A minibinder against a cupin type-2 domain-containing protein

The surface covered by this binder combined a short helical stretch, nearby loops and parts of several strands, with charged and nonpolar side chains lying close together. It belonged to a cupin type-2 domain-containing protein, and the binder was a helical miniprotein of 86 residues.

The target sequence, which may be one domain of that protein, was: MKGFVENIEDMTTGNRSFRHVLYTGSHLQLVVMSLKAGQDIGEEVHPGRDQFFRVEKGKGKIVIDGKSHKIAADDAIVVPAGARHNLINTGKKALKLYTLYGPPNHVDKLVQVTKSEALASKEHFSGITTEPRVNGKSRNHSIAPNVPM

The starting binder was: GGGDGDLDDEEIEDFIEDLLAAVDELLKDPGKQKEALDLLEDVAFTRNNPKIQKSIAIYLKMLPLVHPELKKEAKALRKKIKRKMQ

Predicted starting complex, target first:
């Protein structure tokens, strides 16, 4: 497997889509988001997953179970499974963040250019990762590192 | 040159945002995709500003993820810009 090795600050600040799935593993999903001024993700509860956020540019707030927290660049946020939350851009410029779902929440390679597209969508994680394993899942003897072929 | 024509960092960021928003709008029309890429190329080579060139290169890196049909063109232009930046 190749994995994902990129400059996450560049990918996050350069992202112009409301939501864009960059990599889906078996246990983690990496997603970049961009919120326009005044825009929010929308109130959500994820009963079966934790969600990490890192703000790379901009400022806003996150409400977690009714409690508001100011957030800005370089802040880390963890929303535990079952917590009701909403992340809101309170700044005048785009709020750029990346997020990790544990386990995955969205379809692999999802692009939702606008919040309206996200609100209209009924998609959810299908079980398909970015690099699916070959049939058999016997770990195909790839347990041996550096398997040459 | 000098004087009032030079942009400070905030003005450069605002310019980049306006540029990329204009490109996003052009790309909604398949008949204007060449115009969108030509605009990015023109700005990258006429402004000769590292911050603008880096932002355009990052945009072009991500563009095929949203517009797969532009993969070859975006990759070629990004490579051209990165050579200029060296």
């Amino acid at each position: 497997m190749k994995g994902f090795v990129e400059n996450i600050e560049d990918m996050t600040t350069g992202n112009r889509s409301f939501r864009h799935v960059l990599y889906t593993g078996s246990h983690l999903q990496l997603v970049v988001m961009s919120l326009k001024a005044g825009q929010d993700i929308g109130e959500e509860v994820h009963p079966g997953r934790d969600q990490f956020f890192r703000v790379e540019k901009g400022k806003g707030k996150i409400v977690i179970d009714g409690k508001s927290h100011k957030i800005a660049a370089d802040d880390a946020i963890v929303v535990p499974a079952g917590a009701r939350h909403n992340l809101i851009n309170t700044g005048k410029k785009a709020l750029k963040l990346y997020t990790l779902y544990g386990p995955p929440n969205h379809v692999d390679k999802l692009v939702q250019v606008t919040k309206s597209e996200a609100l209209a969508s009924k998609e959810h994680f299908s079980g398909i990762t970015t690099e699916p394993r070959v049939n058999g899942k016997s770990r195909n003897h790839s347990i041996a590192p550096n398997v040459p072929m | 040159g000098g004087g009032d024509g030079d942009l400070d960092d905030e003005e450069i960021e605002d310019f980049i945002e306006d540029l990329l928003a204009a490109v996003d709008e052009l790309l909604k029309d398949p008949g204007k995709q060449k115009e969108a890429l030509d605009l990015l190329e023109d700005v990258a080579f006429t402004r000769n500003n590292p911050k603008i060139q880096k932002s355009i290169a990052i945009y072009l890196k991500m563009l095929p993820l949203v517009h797969p049909e532009l993969k070859k063109e975006a990759k070629a232009l990004r490579k051209k810009i990165k050579r200029k930046m060296q």

All structures and effects on binding came from computation, and none was measured in an experiment.

In the starting model, helix 1 of the binder offered mostly acids: E13 paired with target K57, D14 with target K93, and both E17 and D24 with target R16. Helix 3 laid I58, Y59, K61, M62 and L65 along the target between E6 and H20. I will call the best design at any moment the template. Each mutant was made from it and compared with it.

The first mutant carried the swap D24E, in helix 1, and what followed for predicted binding was an impairment. Aspartate had rested against target R16 and formed a salt bridge with it, and glutamate did the same. Glutamate is one carbon longer and more flexible, but the unchanged contacts did not explain the loss.

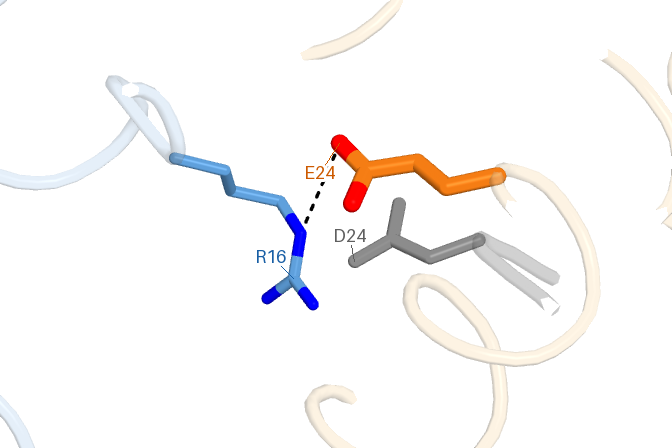
D24E beside target R16, with the old side chain in gray, the new one in orange and the target in blue. Only one of the repeated predictions is pictured each time, with dashes for its possible hydrogen bonds; some don't hold up in repeat predictions, and the text doesn't count them.

For K54R, I58H and M62Q, all in helix 3, the computed expectation was much weaker binding. K54 had grazed target D10, I58 had leaned on it, and M62 had covered target M11, G14 and N15. The mutant could not be placed reliably on the target. Making two nonpolar side chains polar may have spoiled their packing, although no swap was tested separately.

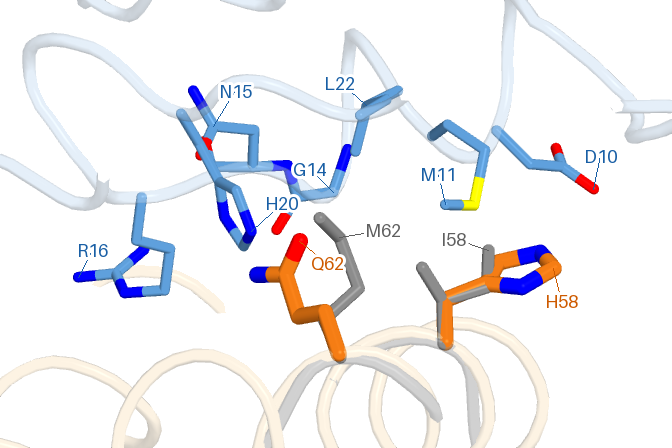
M62Q and I58H laid onto the earlier design's pose, near target D10, M11, G14 and N15.

Next came L20F, K61W and M62F, and their predicted consequence for complex formation was a gain. F20 lay against target R16, as leucine had. K61 had formed a salt bridge with target E6, whereas W61 hydrogen-bonded to E6 and spread over it and target F4, M11 and L22. F62 kept methionine's contacts with target M11 and N15 and exchanged G14 for H20.

Elsewhere, binder I58 reached target M11 and G14, while binder D14 and Y59 lost their contacts. Broad rings plausibly covered the nonpolar patch around target M11 better, but the credit belonged to the three swaps jointly. This mutant became the template.

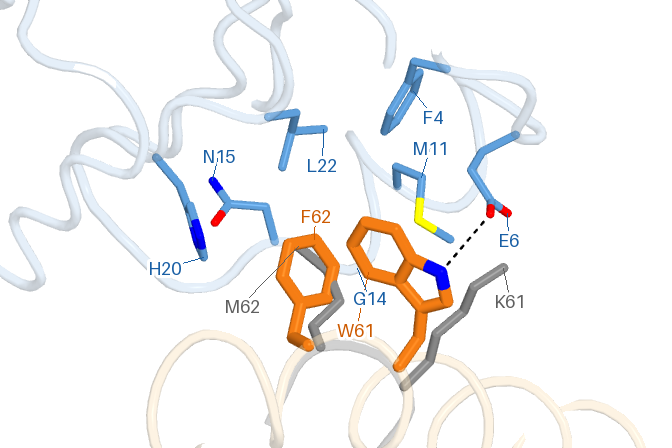
M62F and K61W with target F4, E6, M11, G14, N15, H20 and L22.

The modeling suggested that F20W with W61K greatly loosened binding relative to that template. The ring against target R16 grew bulkier, and the tryptophan over target F4, M11 and L22 reverted to lysine. No dependable complex emerged. Lysine is a poor substitute for a flat aromatic surface, yet the starting design had docked with it, so the larger ring at position 20 may have contributed.

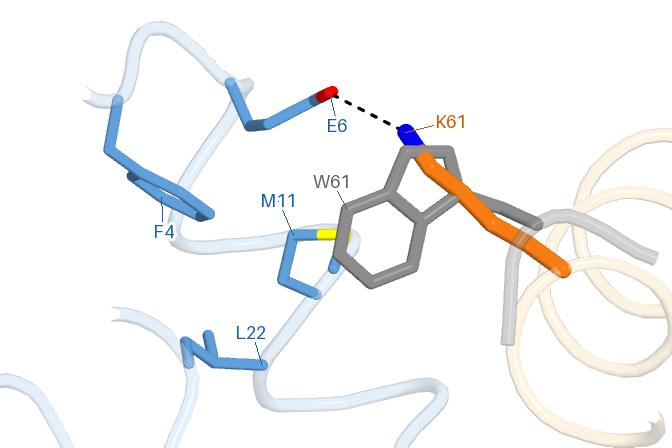
W61K with target F4, E6, M11 and L22.

The binder was then changed by E10W, K54H and W61F, and predicted binding was severely impaired. In the template, binder E10 brushed target K93, binder K54 formed a salt bridge with target D10, and W61 donated a hydrogen bond to target E6. Histidine is mostly uncharged, and phenylalanine cannot donate that bond. Either loss could have mattered, but the mutant's placement was too uncertain to show new contacts.

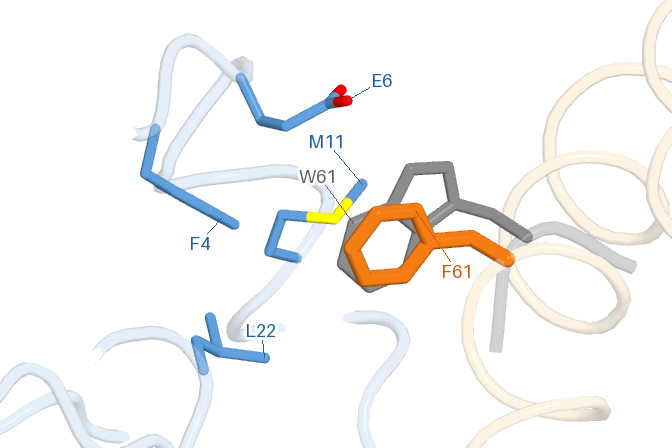
W61F with target F4, E6, M11 and L22.

My reading of the prediction for E10R, E13Y and D24E was that they weakened binding sharply. Binder E13 had bridged to target K57 and K93, with E10 close to K93 and D24 paired with target R16. The model found no convincing arrangement for the mutant. Removing two acids and adding an arginine near two target lysines probably worked against the local attraction.

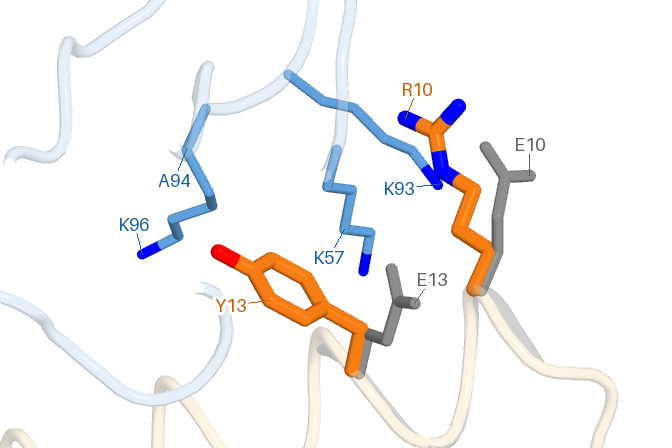
E13Y and E10R laid onto the earlier design's pose, near target K57, K93, A94 and K96.

With E17D and L65V, the computed consequence for the complex was a loss. Glutamate 17 had reached target R16, but the shorter aspartate held no lasting contact. Position 65 moved from target H20 to V111, and the whole binder shifted. F62 gained target G14, while E13 parted from target K93, F20 from R16 and W61 from F4. Side-chain reach seemed to matter, though either swap could have caused the shift.

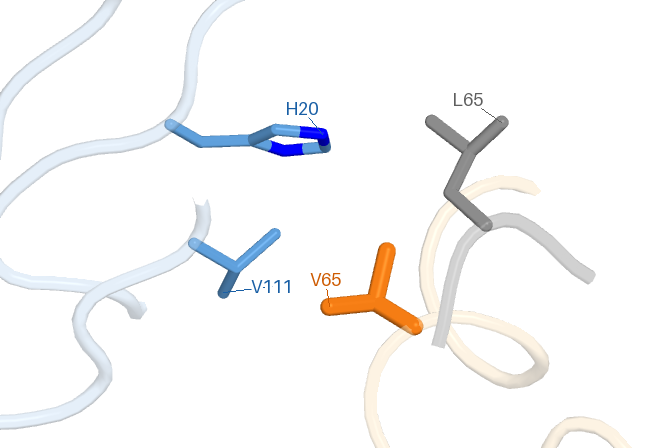
L65V with target H20 and V111.

The model indicated that E13K alone loosened binding drastically. The acid that had paired with target K57 and K93 became a positive charge, and the binder no longer settled into a credible position. Repulsion among lysines was the natural inference, and here the damage could be assigned to a single swap.

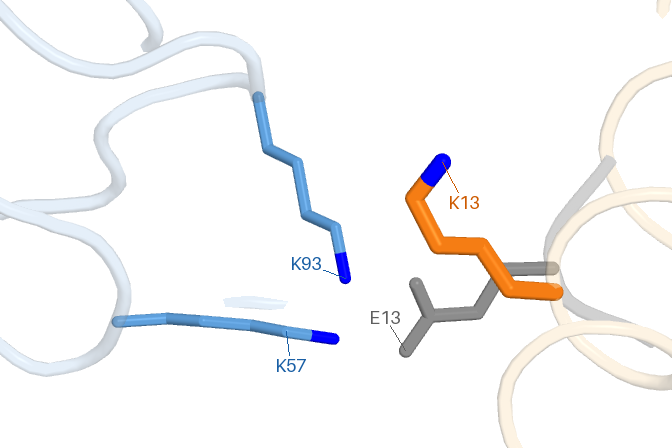
E13K with target K57 and K93.

Another single swap, F62Q, brought a large impairment in predicted binding. Phenylalanine had nestled against target M11, N15 and H20, and with glutamine there was no trustworthy docking. An amide offers less nonpolar surface and is costly to bury without hydrogen-bond partners, which suggested that this site preferred a hydrophobic side chain.

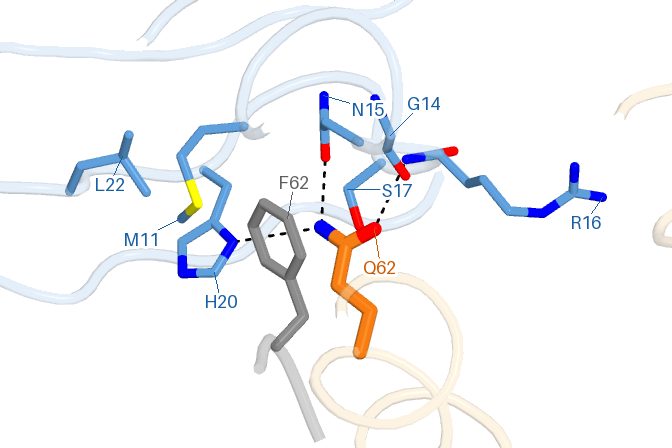
F62Q among target residues including M11, G14, N15 and H20.

E13D, E17D and F62N together were expected, from the calculation, to weaken binding greatly. Both acids kept their charge but had less reach toward their target partners, K57 and K93 for position 13 and R16 for position 17. The ring against target M11 became a small amide. The resulting complex was unresolved. By analogy with F62Q, asparagine might have been enough to do this, so the cost of the shorter acids stayed unclear.

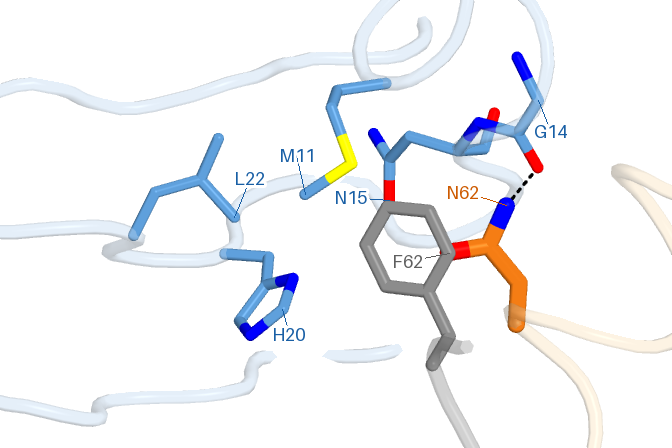
F62N with target M11, G14, N15, H20 and L22.

For F20Y, W61K and F62Q, the modeled consequence was a heavy loss of binding. The ring beside target R16 acquired a hydroxyl, and both rings around target M11 gave way to polar chains. No reliable binding geometry remained. Since F62Q had been so damaging alone, this mutant said little about tyrosine at position 20.

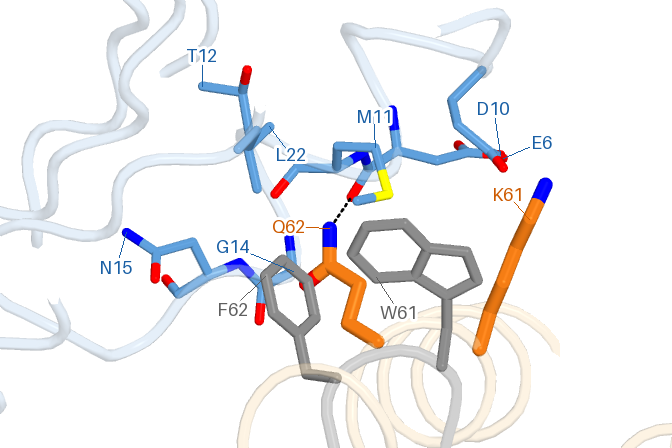
F62Q and W61K among target residues including E6, M11, N15 and L22.

The calculation suggested that E10K with F20H made binding far looser than the template's. The first swap put a positive charge near target K93, and the second replaced the phenyl ring on target R16 with a smaller, more polar one. Repulsion and poorer packing were both plausible, but the model could not position this mutant with any certainty.

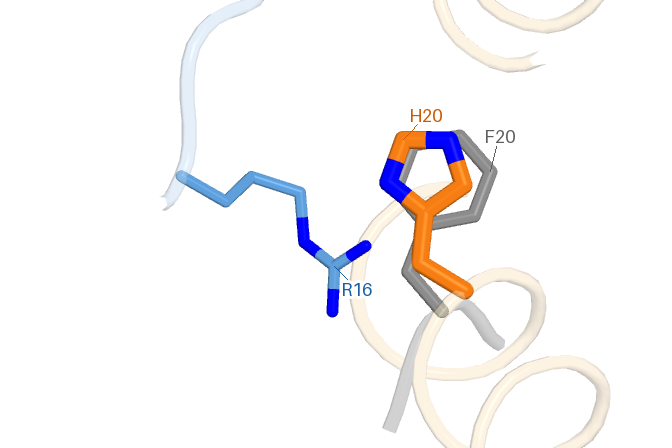
Binder swap F20H beside target R16.

The template was next altered by D24K and I58L, and a steep fall in predicted binding followed. D24 had formed a salt bridge with target R16, which lysine would tend to repel. I58 had fitted against target D10, M11 and G14, where leucine's different branching might sit less well. With no well-defined complex, I could not separate these possibilities.

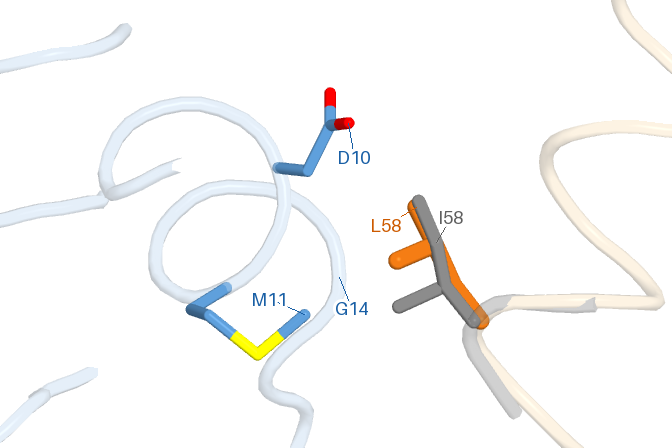
I58L with target D10, M11 and G14.

For L65S, the prediction was stronger binding. Leucine had rested on target H20, whereas the small, polar serine only skimmed target H20 and V111. Meanwhile binder Y59 regained target R16 and F62 picked up target G14, although W61 lost its hydrogen bond to target E6. Less bulk may have let helix 3 seat itself better. Valine, also smaller than leucine, had appeared in a losing mutant, but only alongside E17D. L65S was carried forward, joining L20F, K61W and M62F in the template.

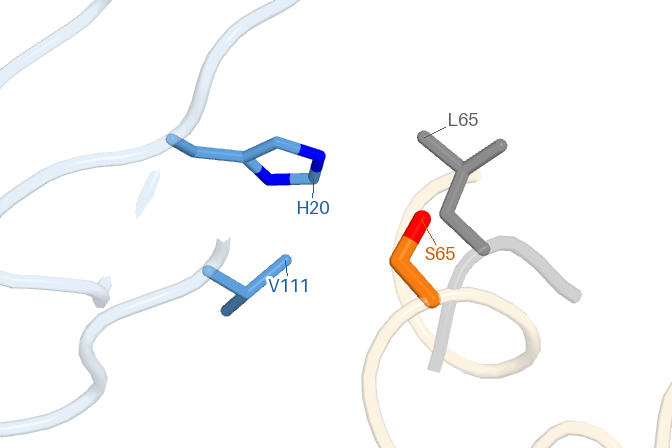
L65S with target H20 and V111.

Then came L7M, which made essentially no difference to computed complex formation. Position 7 lay in a binder loop, and neither leucine nor methionine kept up any contact with the target. A similar nonpolar side chain outside the interface presumably had little to change, and the template retained leucine.

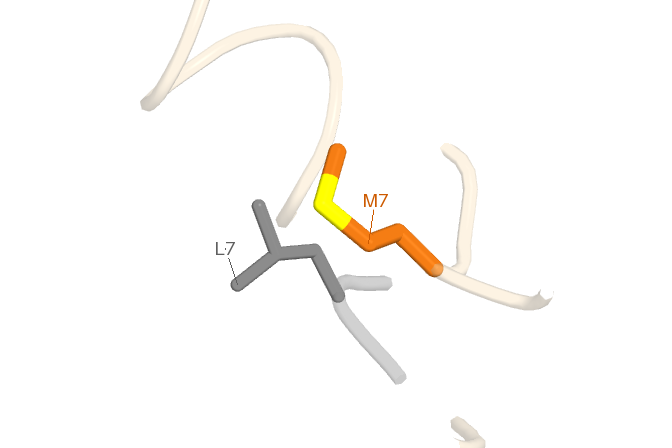
L7M, with no target residue close enough to be drawn.

The modeled complex suggested that F62M loosened binding. Methionine still touched target M11, G14 and N15, but it lost the contact that phenylalanine made with target H20. This was a milder setback than glutamine had caused in the earlier template. The comparison suggested that nonpolar character supported the basic fit, and that a ring reaching the target histidine improved it.

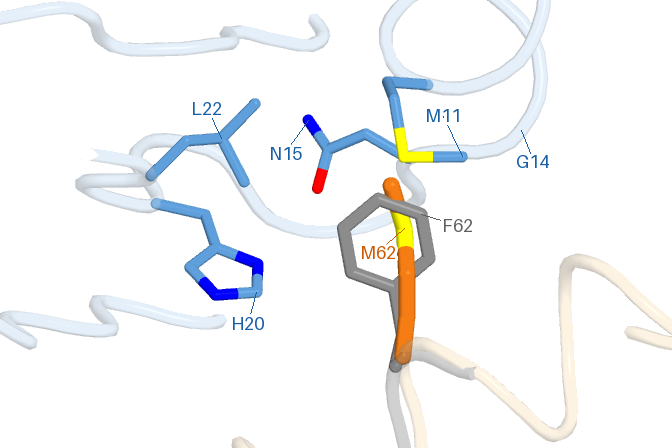
F62M with target M11, G14, N15, H20 and L22.

The binder was changed by A21D and D24E, and what followed was an enhancement of predicted binding. Alanine 21 had scarcely met target R16, while aspartate formed a salt bridge with it. Position 24 kept its own bridge to that arginine. The added charge pair was the likeliest explanation, since D24E alone had hurt the starting design. That was a different background, however, and A21D was never tested alone. Both swaps entered the template.

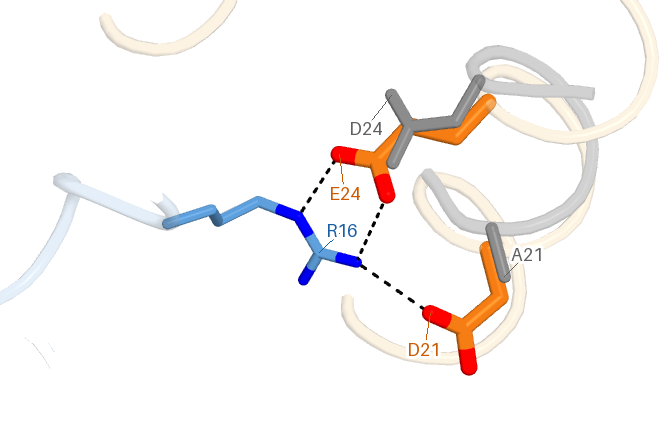
D24E and A21D around target R16.

For F20E with Y59W, the computed expectation was much weaker binding. Both new side chains still lay against target R16, and E20 even added a salt bridge to it. Binder D14 also regained target K93. However, E17 lost its bridge to R16, and W61 came away from target F4. Another acid may simply have competed for an arginine that was already well supplied, or the larger tryptophan may have disturbed helix 3. Neither swap was kept.

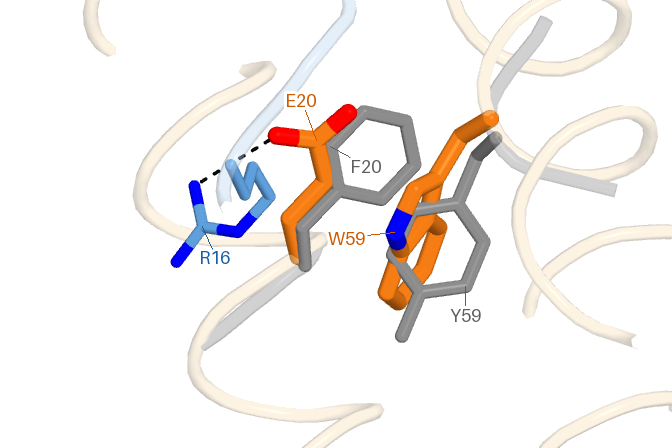
F20E and Y59W around target R16.

The best design overall therefore carried L20F, A21D, D24E, K61W, M62F and L65S. It was predicted to bind far better than the starting design, and its interface was modeled with confidence.

Its sequence was: GGGDGDLDDEEIEDFIEDLFDAVEELLKDPGKQKEALDLLEDVAFTRNNPKIQKSIAIYLWFLPSVHPELKKEAKALRKKIKRKMQ

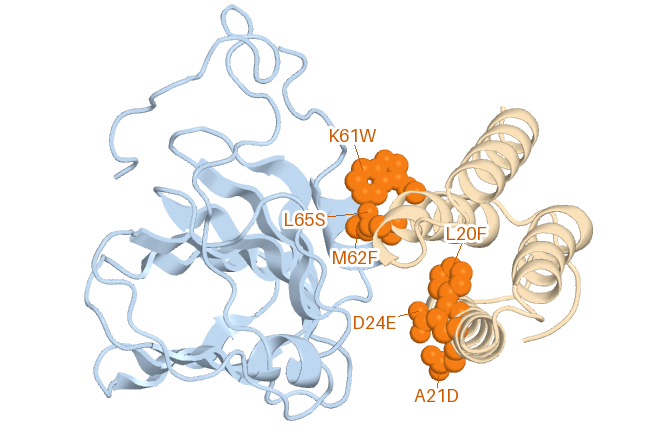
The whole final complex, with the target in pale blue, the binder in pale orange and the side chains that differ from the start as orange spheres.

So what did this target want from a binder? On helix 3, the predictions favored a nonpolar cluster around target M11: isoleucine at 58, tryptophan at 61 extending to target F4 and L22, and phenylalanine at 62 extending to target H20. Position 62 had the cleanest evidence, because single swaps tested it. Beside the cluster, binder K54 paired with target D10, V66 rested on target V113, and serine was preferred to leucine at 65.

On helix 1, the predictions favored acids facing the target's positive charges, with E10 at target K93, E13 at target K57, and E17, D21 and E24 around target R16. The binder's aromatic F20 and, from helix 3, Y59 lay against that same arginine.

The clearest things to avoid were a positive charge at binder position 13 and a polar amide at 62. With less certainty, because the swaps came in groups, the predictions also disfavored positive charges at 10 or 24, a shorter acid at 17, and replacing F20, I58 or W61. An extra salt bridge was no guarantee of better predicted binding: the favored design matched the target's charges while keeping its aromatic packing intact.